Substitutions in an antibody Fv against a Salipaludibacillus phosphocarrier protein

The target was a phosphocarrier protein from Salipaludibacillus, or possibly one domain of it. The site covered two helical stretches, one rich in glutamate, and their adjoining loops.

Target sequence: MKVQKVIQVKDPFSVPAILSFVHLCSQYASDVYMYKGTIAYNPKCVLGAVQVMILLKESDEVTLIAEGSDAEEALGHIEEFFLSSCSPPVLKES

Starting Fv: VH: DVQLQESGPSLVKPSQTLSLTCSVTGDSVSRFSWSWIRKFPGNRLEYMGYVSRSGSTRYNPSLKSRISITRDTSKNQYYLDLNSVTTEDTATYYCANLFLDYWGQGTLVTVSA VL: DIVLTQSPATLSVTPGNSVSLSCRASQSINHDLHWYQQKSHESPRLLIKFASFLESGIPSRFSGSGSGTDFTLSINSVETEDFGMYFCQQSIERLPTFGGGTKLEIK

Structure prediction before any mutation:
């Protein structure tokens, strides 16, 4: 099974949040691919994930592709991670 | 904004099934994964399990033979069923999202003869 | 299962003083430790995520530190609204676990 999703970043990621994300991805058997623009990264690899995700800002877009027997669950939980409160508090601006 | 509200009976007899509903407002229940957590009278918290957005489930091994978490997209609700309850299942039950950053208000369920 | 041990079980403090609450994990959980406050008749409220990051709307007198197995929640100059239960929670596994809690009460 192969699934794909474009995810809009809600909040910037802290280093601990990125490490937690790498661990989350590693819990699934599916291959996962992360694209920022044309650059592809393996989110099961700490160094690659940190280099990309530390630079993500609100409203940036990331494309995630999962392929394997648990691909739909993996991608769904990954999307929820991006949508949850997984970054430092940000003062609300009006 | 997503809001969660637990509902169900406040009293259940031993050996029966405890059935609770979490009503989701502000977004579709099928778009996210959803959790059940309980707090025992000694202030001990226990994570019970989740239903994923794909419909797959993961349960606390201590409850695996007794627990079922399901959802109904037409009613925008998800459910907890806990079979064969005993007085040790007396607790406040909470619904929450997968990553536990927002919770319902909780509902106390007493299991008593 | 990953066991989280919180100490002390109860902490009595005079408002205005500072306190620290401990959470110890039975194995390394990196930074995947979160702190919750629960006042009487309320649901848990997320205070600190990933050991040290304050959730939006939480007063700056709260802070968190630690990594691996040893974590600390600190409250600088405790206020009367801070009394209640405090729980730590690990998220390194798909099924999280909680600490046994620390009750913060007025001395």
């Amino acid at each position: 099974m192969k699934v794909q999703k474009v995810i809009q970043v809600k909040d910037p990621f802290s280093v601990p949040a990125i490490l937690s994300f790498v661990h989350l991805c590693s819990q699934y058997a599916s291959d996962v691919y992360m694209y920022k623009g044309t650059i592809a990264y393996n989110p099961k690899c700490v160094l690659g994930a940190v280099q990309v995700m530390i630079l993500l800002k609100e409203s940036d877009e990331v494309t995630l592709i999962a392929e394997g027997s648990d691909a739909e669950e993996a991608l769904g939980h990954i999307e929820e991670f991006f949508l949850s409160s997984c970054s430092p508090p940000v003062l609300k601006e009006s | 904004d997503v809001q969660l509200q637990e509902s169900g009976p406040s009293l259940v007899k031993p050996s029966q099934t405890l059935s609770l509903t979490c009503s989701v407002t502000g977004d579709s229940v099928s778009r996210f994964s959803w959790s059940w957590i309980r707090k025992f009278p000694g202030n001990r918290l226990e994570y019970m399990g989740y239903v994923s957005r794909s419909g797959s489930t993961r349960y606390n091994p201590s409850l695996k033979s007794r627990i079922s978490i399901t959802r109904d997209t037409s009613k925008n609700q998800y459910y907890l069923d806990l079979n064969s309850v005993t007085t040790e299942d007396t607790a406040t039950y909470y619904c929450a999202n997968l990553f536990l950053d927002y919770w319902g208000q909780g509902t106390l369920v007493t299991v008593s003869a | 299962d990953i066991v989280l041990t919180q100490s002390p079980a109860t902490l009595s403090v005079t408002p205005g003083n500072s306190v620290s609450l401990s959470c110890r994990a039975s194995q390394s959980i990196n930074h995947d430790l979160h702190w919750y406050q629960q006042k009487s008749h309320e649901s848990p409220r997320l205070l600190i995520k990933f050991a040290s990051f304050l959730e939006s709307g939480i007063p700056s007198r709260f802070s968190g530190s630690g990594s691996g197995t040893d974590f600390t929640l600190s409250i600088n100059s405790v206020e009367t609204e801070d009394f209640g239960m405090y729980f730590c929670q690990q998220s390194i596994e798909r099924l999280p676990t909680f600490g046994g809690g620390t009750k913060l009460e007025i001395k």

Every structure and change in binding described here came from computational prediction, with nothing measured at the bench. Antibody residues are marked heavy or light and numbered sequentially along each chain. Each candidate was made from, and compared with, the best design so far, called the parent.

Candidate 1. With heavy serine 54 changed to threonine, predicted affinity stayed about level with the parent's. Both side chains rested against target Glu72 from CDR-H2, so the extra methyl group appeared to fit without adding anything. The parent was kept.

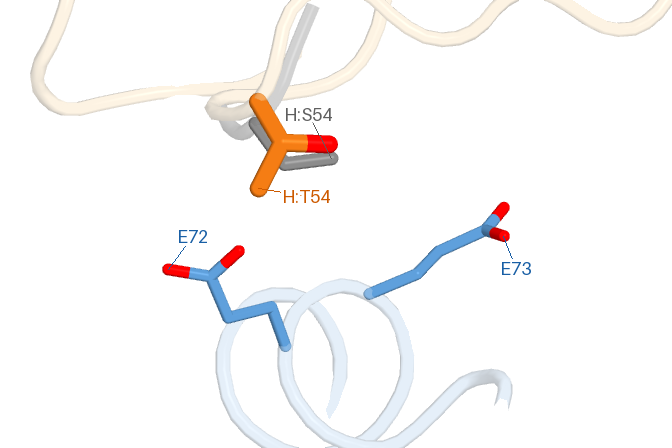
Heavy serine 54 to threonine near target Glu72 and Glu73, with the old side chain gray, the new one orange and target residues blue. Only one of the repeated predictions is pictured each time, with dashes for its possible hydrogen bonds; the text follows the consensus of the predictions, so the two can differ.

Candidate 2. Introducing heavy phenylalanine 99 to lysine and light serine 56 to leucine decreased predicted affinity, and both were dropped. In the parent, heavy Phe99 lay against target Glu80, Phe81 and Ser84, and light Ser56 against target Pro89. The candidate could not be placed reliably on the target. Lost aromatic packing was a plausible cause, though neither substitution was tested separately.

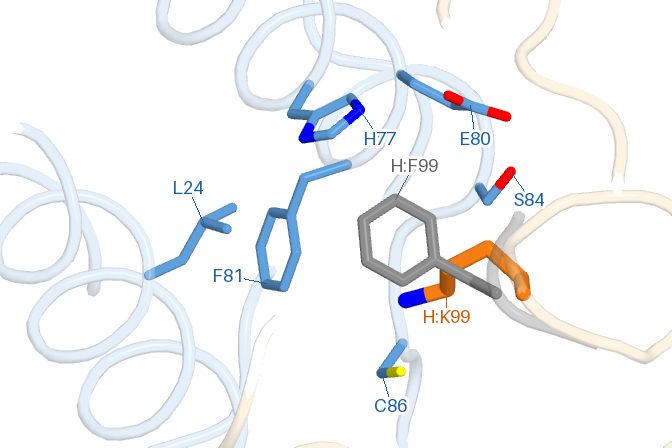
Heavy phenylalanine 99 to lysine, with target Glu80, Phe81 and Ser84.

Candidate 3. Taken alone, heavy aspartate 101 to asparagine gave a variant expected to bind less tightly than the parent, and it was set aside. This CDR-H3 aspartate had only grazed target Ser84, and the new binding geometry was uncertain. The contacts did not explain why removing the charge mattered.

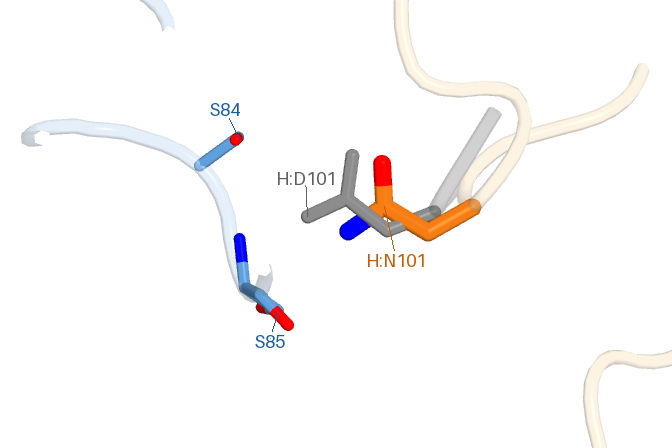
Heavy aspartate 101 to asparagine, with target Ser84 and Ser85.

Candidate 4. Within the light chain, isoleucine 92 to glutamate sharply decreased computed affinity and was discarded. Light Ile92, in CDR-L3, had leaned on target His23 while its backbone hydrogen-bonded to target His23 and Gln27. No dependable model of the new complex emerged, but a charged carboxylate was probably a poor replacement for a nonpolar packing surface.

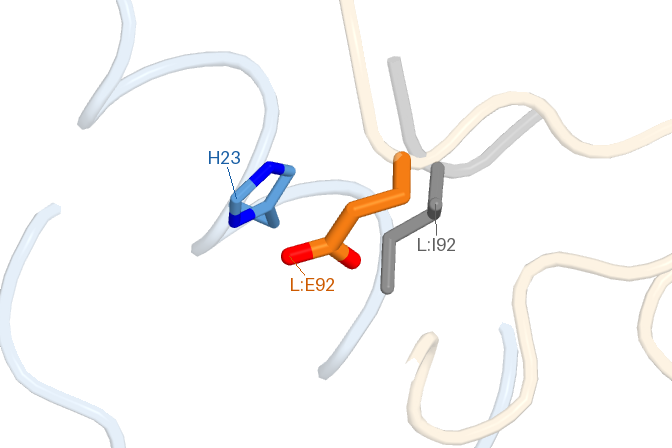
Light isoleucine 92 to glutamate, with target His23.

Candidate 5. Changing heavy tyrosine 50 to aspartate and heavy phenylalanine 99 to asparagine seemed to hurt predicted binding badly, so the parent stood. Heavy Tyr50 had hydrogen-bonded to target Glu73 and packed against target His77. The new contacts could not be assigned with confidence. The pair removed two interface rings and introduced an acid where the target was already acidic, any of which could have contributed.

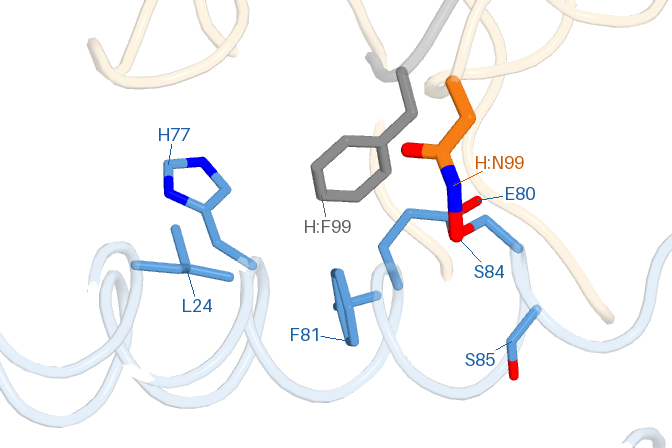
Heavy phenylalanine 99 to asparagine, with target His77, Glu80, Phe81 and Ser84.

Candidate 6. Predicted affinity for the variant with heavy leucine 98 to phenylalanine and light histidine 31 to tyrosine went up. Heavy Phe98 sat against target His77, as the leucine had. Light Tyr31, in CDR-L1, kept the histidine's contact with target Pro16 and also reached target Leu19. The larger side chains may have buried more nonpolar surface, although the credit could not be divided between them. This candidate became the parent.

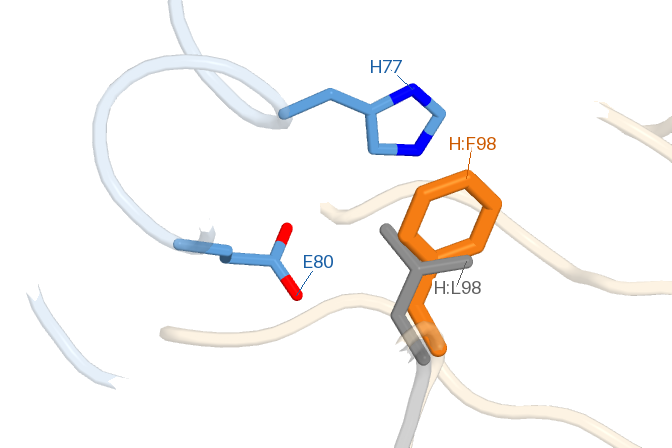
Heavy leucine 98 to phenylalanine, with target His77 and Glu80.

Candidate 7. For light isoleucine 92 to tryptophan, modelled affinity rose far above the parent's. The tryptophan preserved the backbone hydrogen bonds to target His23 and Gln27 and the packing against His23. Elsewhere, light Lys49 gained a hydrogen bond to the backbone of target Ser84. The broad indole ring probably covered the histidine better than isoleucine could. The substitution was carried forward.

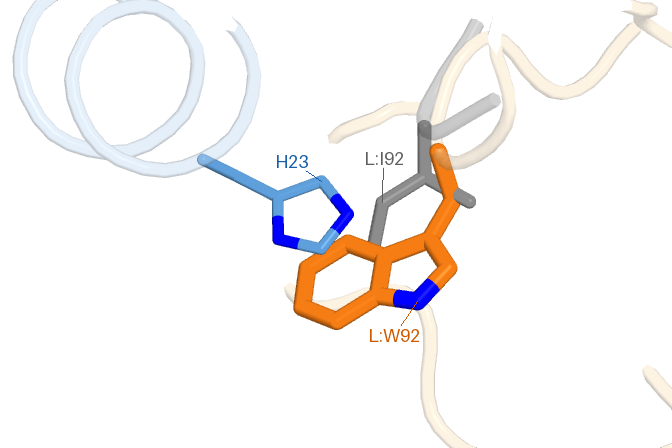
Light isoleucine 92 to tryptophan, with target His23.

Candidate 8. Introducing heavy serine 54 to threonine with light glutamate 55 to methionine increased predicted affinity, and both entered the parent. Heavy position 54 stayed against target Glu72, while light Met55 brushed target Ser85 where the glutamate had made no steady contact. Salt bridges appeared from heavy Arg31 to target Glu79 and from heavy Arg53 to target Glu72, and heavy Asp101 hydrogen-bonded to target Ser84. Heavy Ser33 lost a hydrogen bond to target Glu80, as did light Lys49 to target Ser84. Since the threonine alone had been neutral earlier, removing a negative charge near an acidic target may have helped, but the methionine was never tested alone.

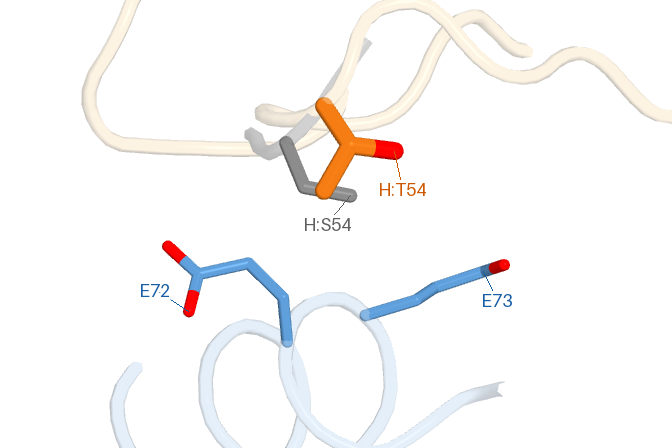
Heavy serine 54 to threonine, with target Glu72 and Glu73.

Candidate 9. Taken together, heavy serine 33 to alanine and heavy phenylalanine 99 to asparagine gave a variant expected to bind far less tightly than the parent. Heavy Ser33 had hydrogen-bonded to target His77 and, through its backbone, to target Glu80, whereas alanine hardly reached either. Heavy Asn99 still met Glu80 and bonded to its backbone, but lost target Phe81. Hydrogen bonds to target Glu73 and Ser85 also disappeared. The new polar contact apparently could not offset these losses, and neither substitution was kept.

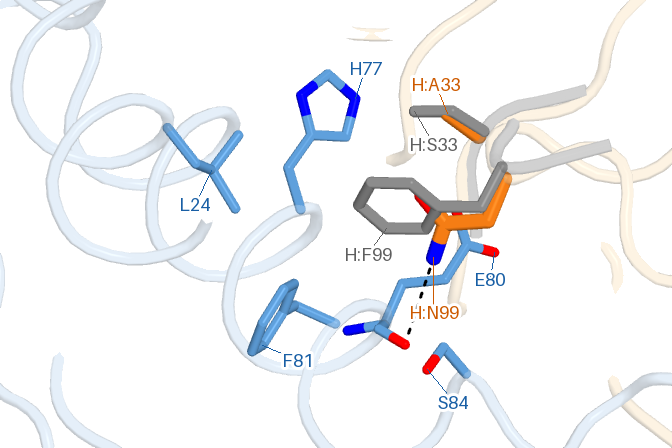
Heavy phenylalanine 99 to asparagine and heavy serine 33 to alanine, with target His77, Glu80 and Phe81.

Candidate 10. Within the light chain, aspartate 32 to asparagine and phenylalanine 53 to threonine did not appreciably alter computed affinity, so the parent remained. Light Asn32 kept the aspartate's packing and hydrogen bond with target Ser20, suggesting that the charge was dispensable. Light Phe53 had covered target Ser14, Pro16 and Pro88, while threonine only skimmed Ser14. Light Phe50 picked up Pro16, perhaps compensating.

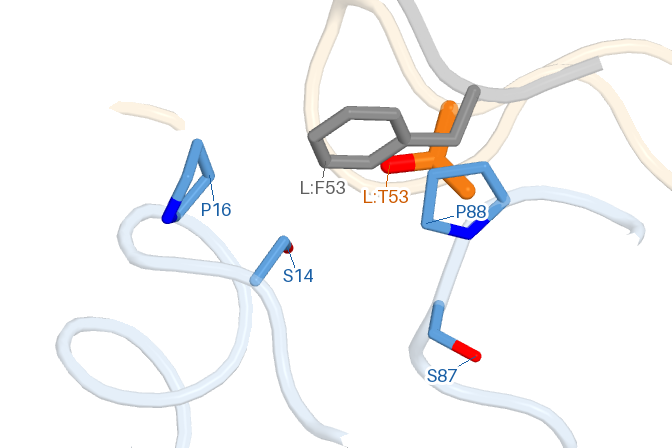
Light phenylalanine 53 to threonine, with target Ser14, Pro16 and Pro88.

Candidate 11. Changing light tyrosine 31 to phenylalanine and light phenylalanine 53 to glutamine seemed to do little to predicted binding, and neither was adopted. Light Phe31 still met target Pro16 and Leu19, so the ring probably mattered more than the hydroxyl. Light Gln53 exchanged aromatic packing for a hydrogen bond to target Ser14.

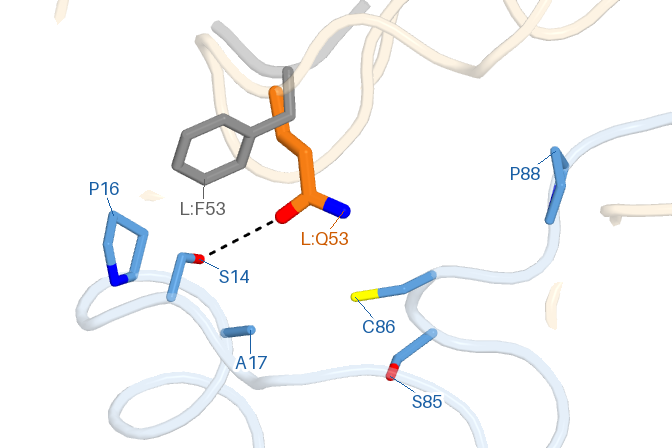
Light phenylalanine 53 to glutamine, with target Ser14, Pro16 and Pro88.

Candidate 12. Predicted affinity for the variant with heavy phenylalanine 32 to aspartate and heavy serine 56 to asparagine went down, and the pair was dropped. Heavy Phe32, in CDR-H1, had rested on target Glu80 and Leu83. Aspartate lost Leu83 and put a negative charge beside Glu80, while heavy Asn56 kept the serine's hydrogen bond to target Glu73. The salt bridge from heavy Arg53 to target Glu72 also broke. Repulsion and lost packing were likely causes, though not isolated.

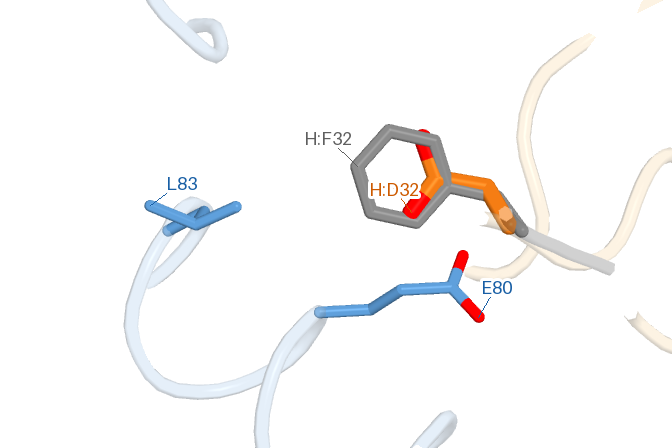
Heavy phenylalanine 32 to aspartate, with target Glu80 and Leu83.

Candidate 13. With heavy phenylalanine 32 to glycine and heavy arginine 53 to aspartate, modelled affinity fell relative to the parent, which was retained. Glycine left only a faint contact with target Glu80. The arginine had formed salt bridges with target Glu72 and Glu79 and lain over target Gly76, whereas aspartate merely grazed target Lys5, Glu72 and Gly76. Heavy Arg31 also lost its bridge to Glu79. Both packing and charge pairing appeared to suffer.

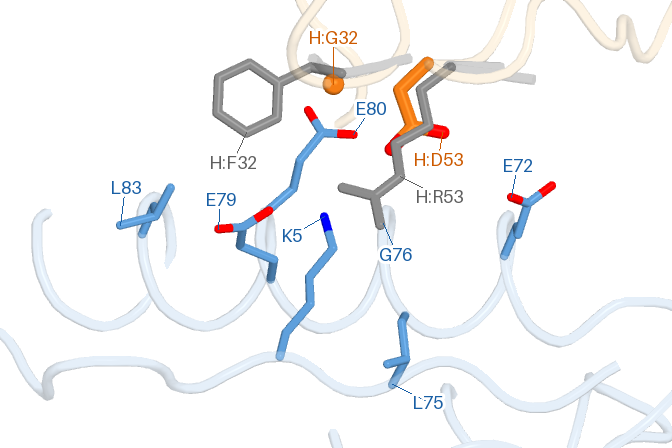
Heavy arginine 53 to aspartate and heavy phenylalanine 32 to glycine, with target Glu72, Gly76, Glu79, Glu80 and Leu83.

Candidate 14. Introducing heavy phenylalanine 99 to methionine and light aspartate 32 to leucine greatly decreased predicted affinity, and both were discarded. Methionine kept target Glu80 and Phe81 and added Ser84. Leucine touched target Ser20 and His23 but could not supply the hydrogen bond to Ser20, and light Trp92 lost its backbone bond to target Gln27. The missing bonds, a flexible chain replacing a flat ring, or both could have been responsible.

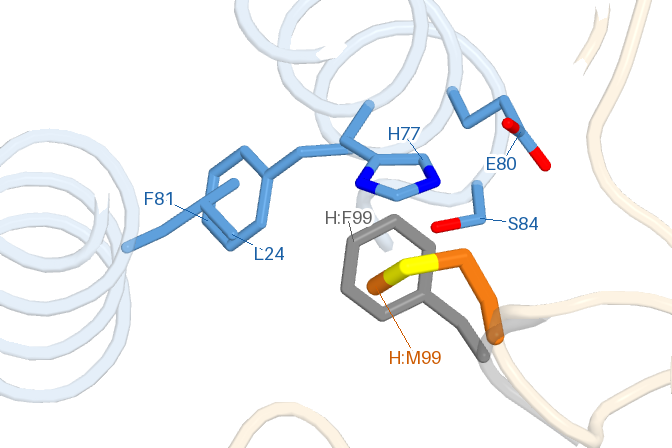
Heavy phenylalanine 99 to methionine, with target Glu80, Phe81 and Ser84.

Candidate 15. The variant combining heavy serine 56 to arginine and heavy phenylalanine 99 to glutamate was expected to bind less tightly than the parent and was not kept. Arginine traded the hydrogen bond to target Glu73 for glancing contacts with target Ser69, Asp70 and Glu73, forming no salt bridge. Glutamate lay against target Glu80 and Ser84 but lost Phe81, probably a poor setting for an acid. Bonds from heavy Arg53 to target Glu72 and light Arg94 to target Gln27 also vanished.

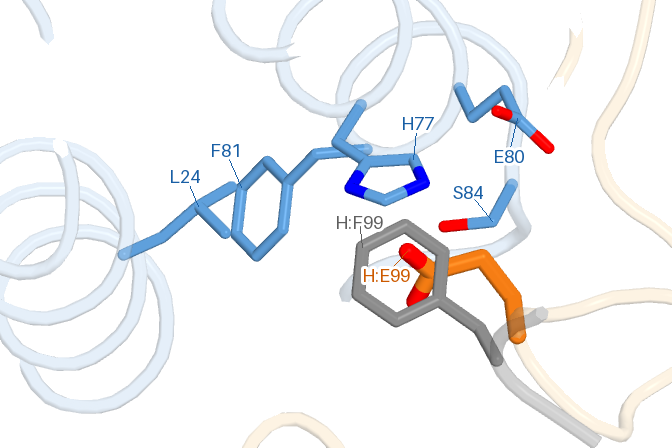
Heavy phenylalanine 99 to glutamate, with target Glu80, Phe81 and Ser84.

Candidate 16. Within the light chain, phenylalanine 53 to glutamine and tryptophan 92 to tyrosine left computed affinity about unchanged, and the parent stayed. Glutamine gave up target Pro16 and Pro88 but hydrogen-bonded to target Ser14 and touched Cys86. Tyrosine reproduced the tryptophan's contacts with target His23 and Gln27, suggesting that another aromatic ring could serve there.

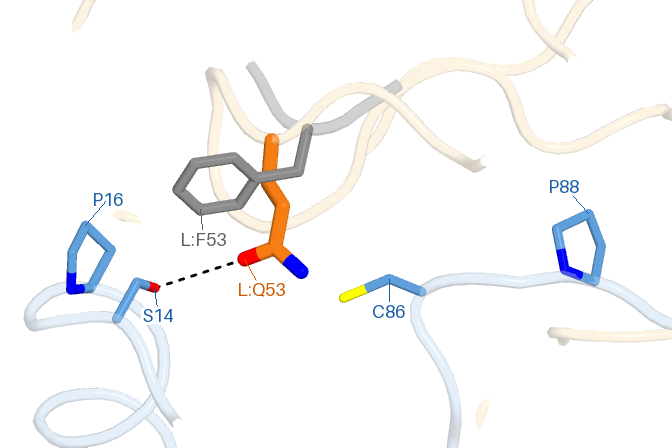
Light phenylalanine 53 to glutamine, with target Ser14, Pro16, Cys86 and Pro88.

The best design overall was candidate 8, which had a confidently modelled interface and was predicted to bind far better than the starting Fv. It carried heavy Thr54 and Phe98 and light Tyr31, Met55 and Trp92.

Final Fv: VH: DVQLQESGPSLVKPSQTLSLTCSVTGDSVSRFSWSWIRKFPGNRLEYMGYVSRTGSTRYNPSLKSRISITRDTSKNQYYLDLNSVTTEDTATYYCANFFLDYWGQGTLVTVSA VL: DIVLTQSPATLSVTPGNSVSLSCRASQSINYDLHWYQQKSHESPRLLIKFASFLMSGIPSRFSGSGSGTDFTLSINSVETEDFGMYFCQQSWERLPTFGGGTKLEIK

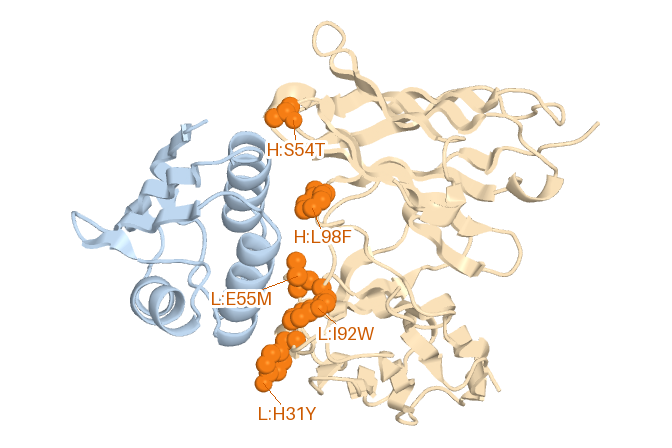
The final complex, with the target pale blue, the binder pale orange and side chains that differ from the start as orange spheres.

On the target's acidic helix, the predictions favored aromatic packing bordered by positive charge and hydrogen bond donors. Heavy Tyr50 and Phe98 met target His77, heavy Phe99 met target Glu80 and Phe81, and heavy Phe32 met target Glu80 and Leu83. Heavy Arg31, heavy Arg53 and light Arg94 paired with the glutamates, while heavy Ser33 and Ser56 supplied hydrogen bonds. On the other helix, they favored a large aromatic at light 92 against target His23, the clearest gain from a single substitution. The better designs also had a six-membered ring at light 31 over target Pro16 and Leu19, and a hydrogen-bonding partner for target Ser20 at light 32. Light 53 tolerated polar replacements.

The predictions argued against glutamate at light 92 and asparagine in place of heavy Asp101. On the weaker evidence of paired substitutions, they also disfavored acids at heavy 32, 50 and 53, leucine at light 32, and every replacement tried for heavy Phe99.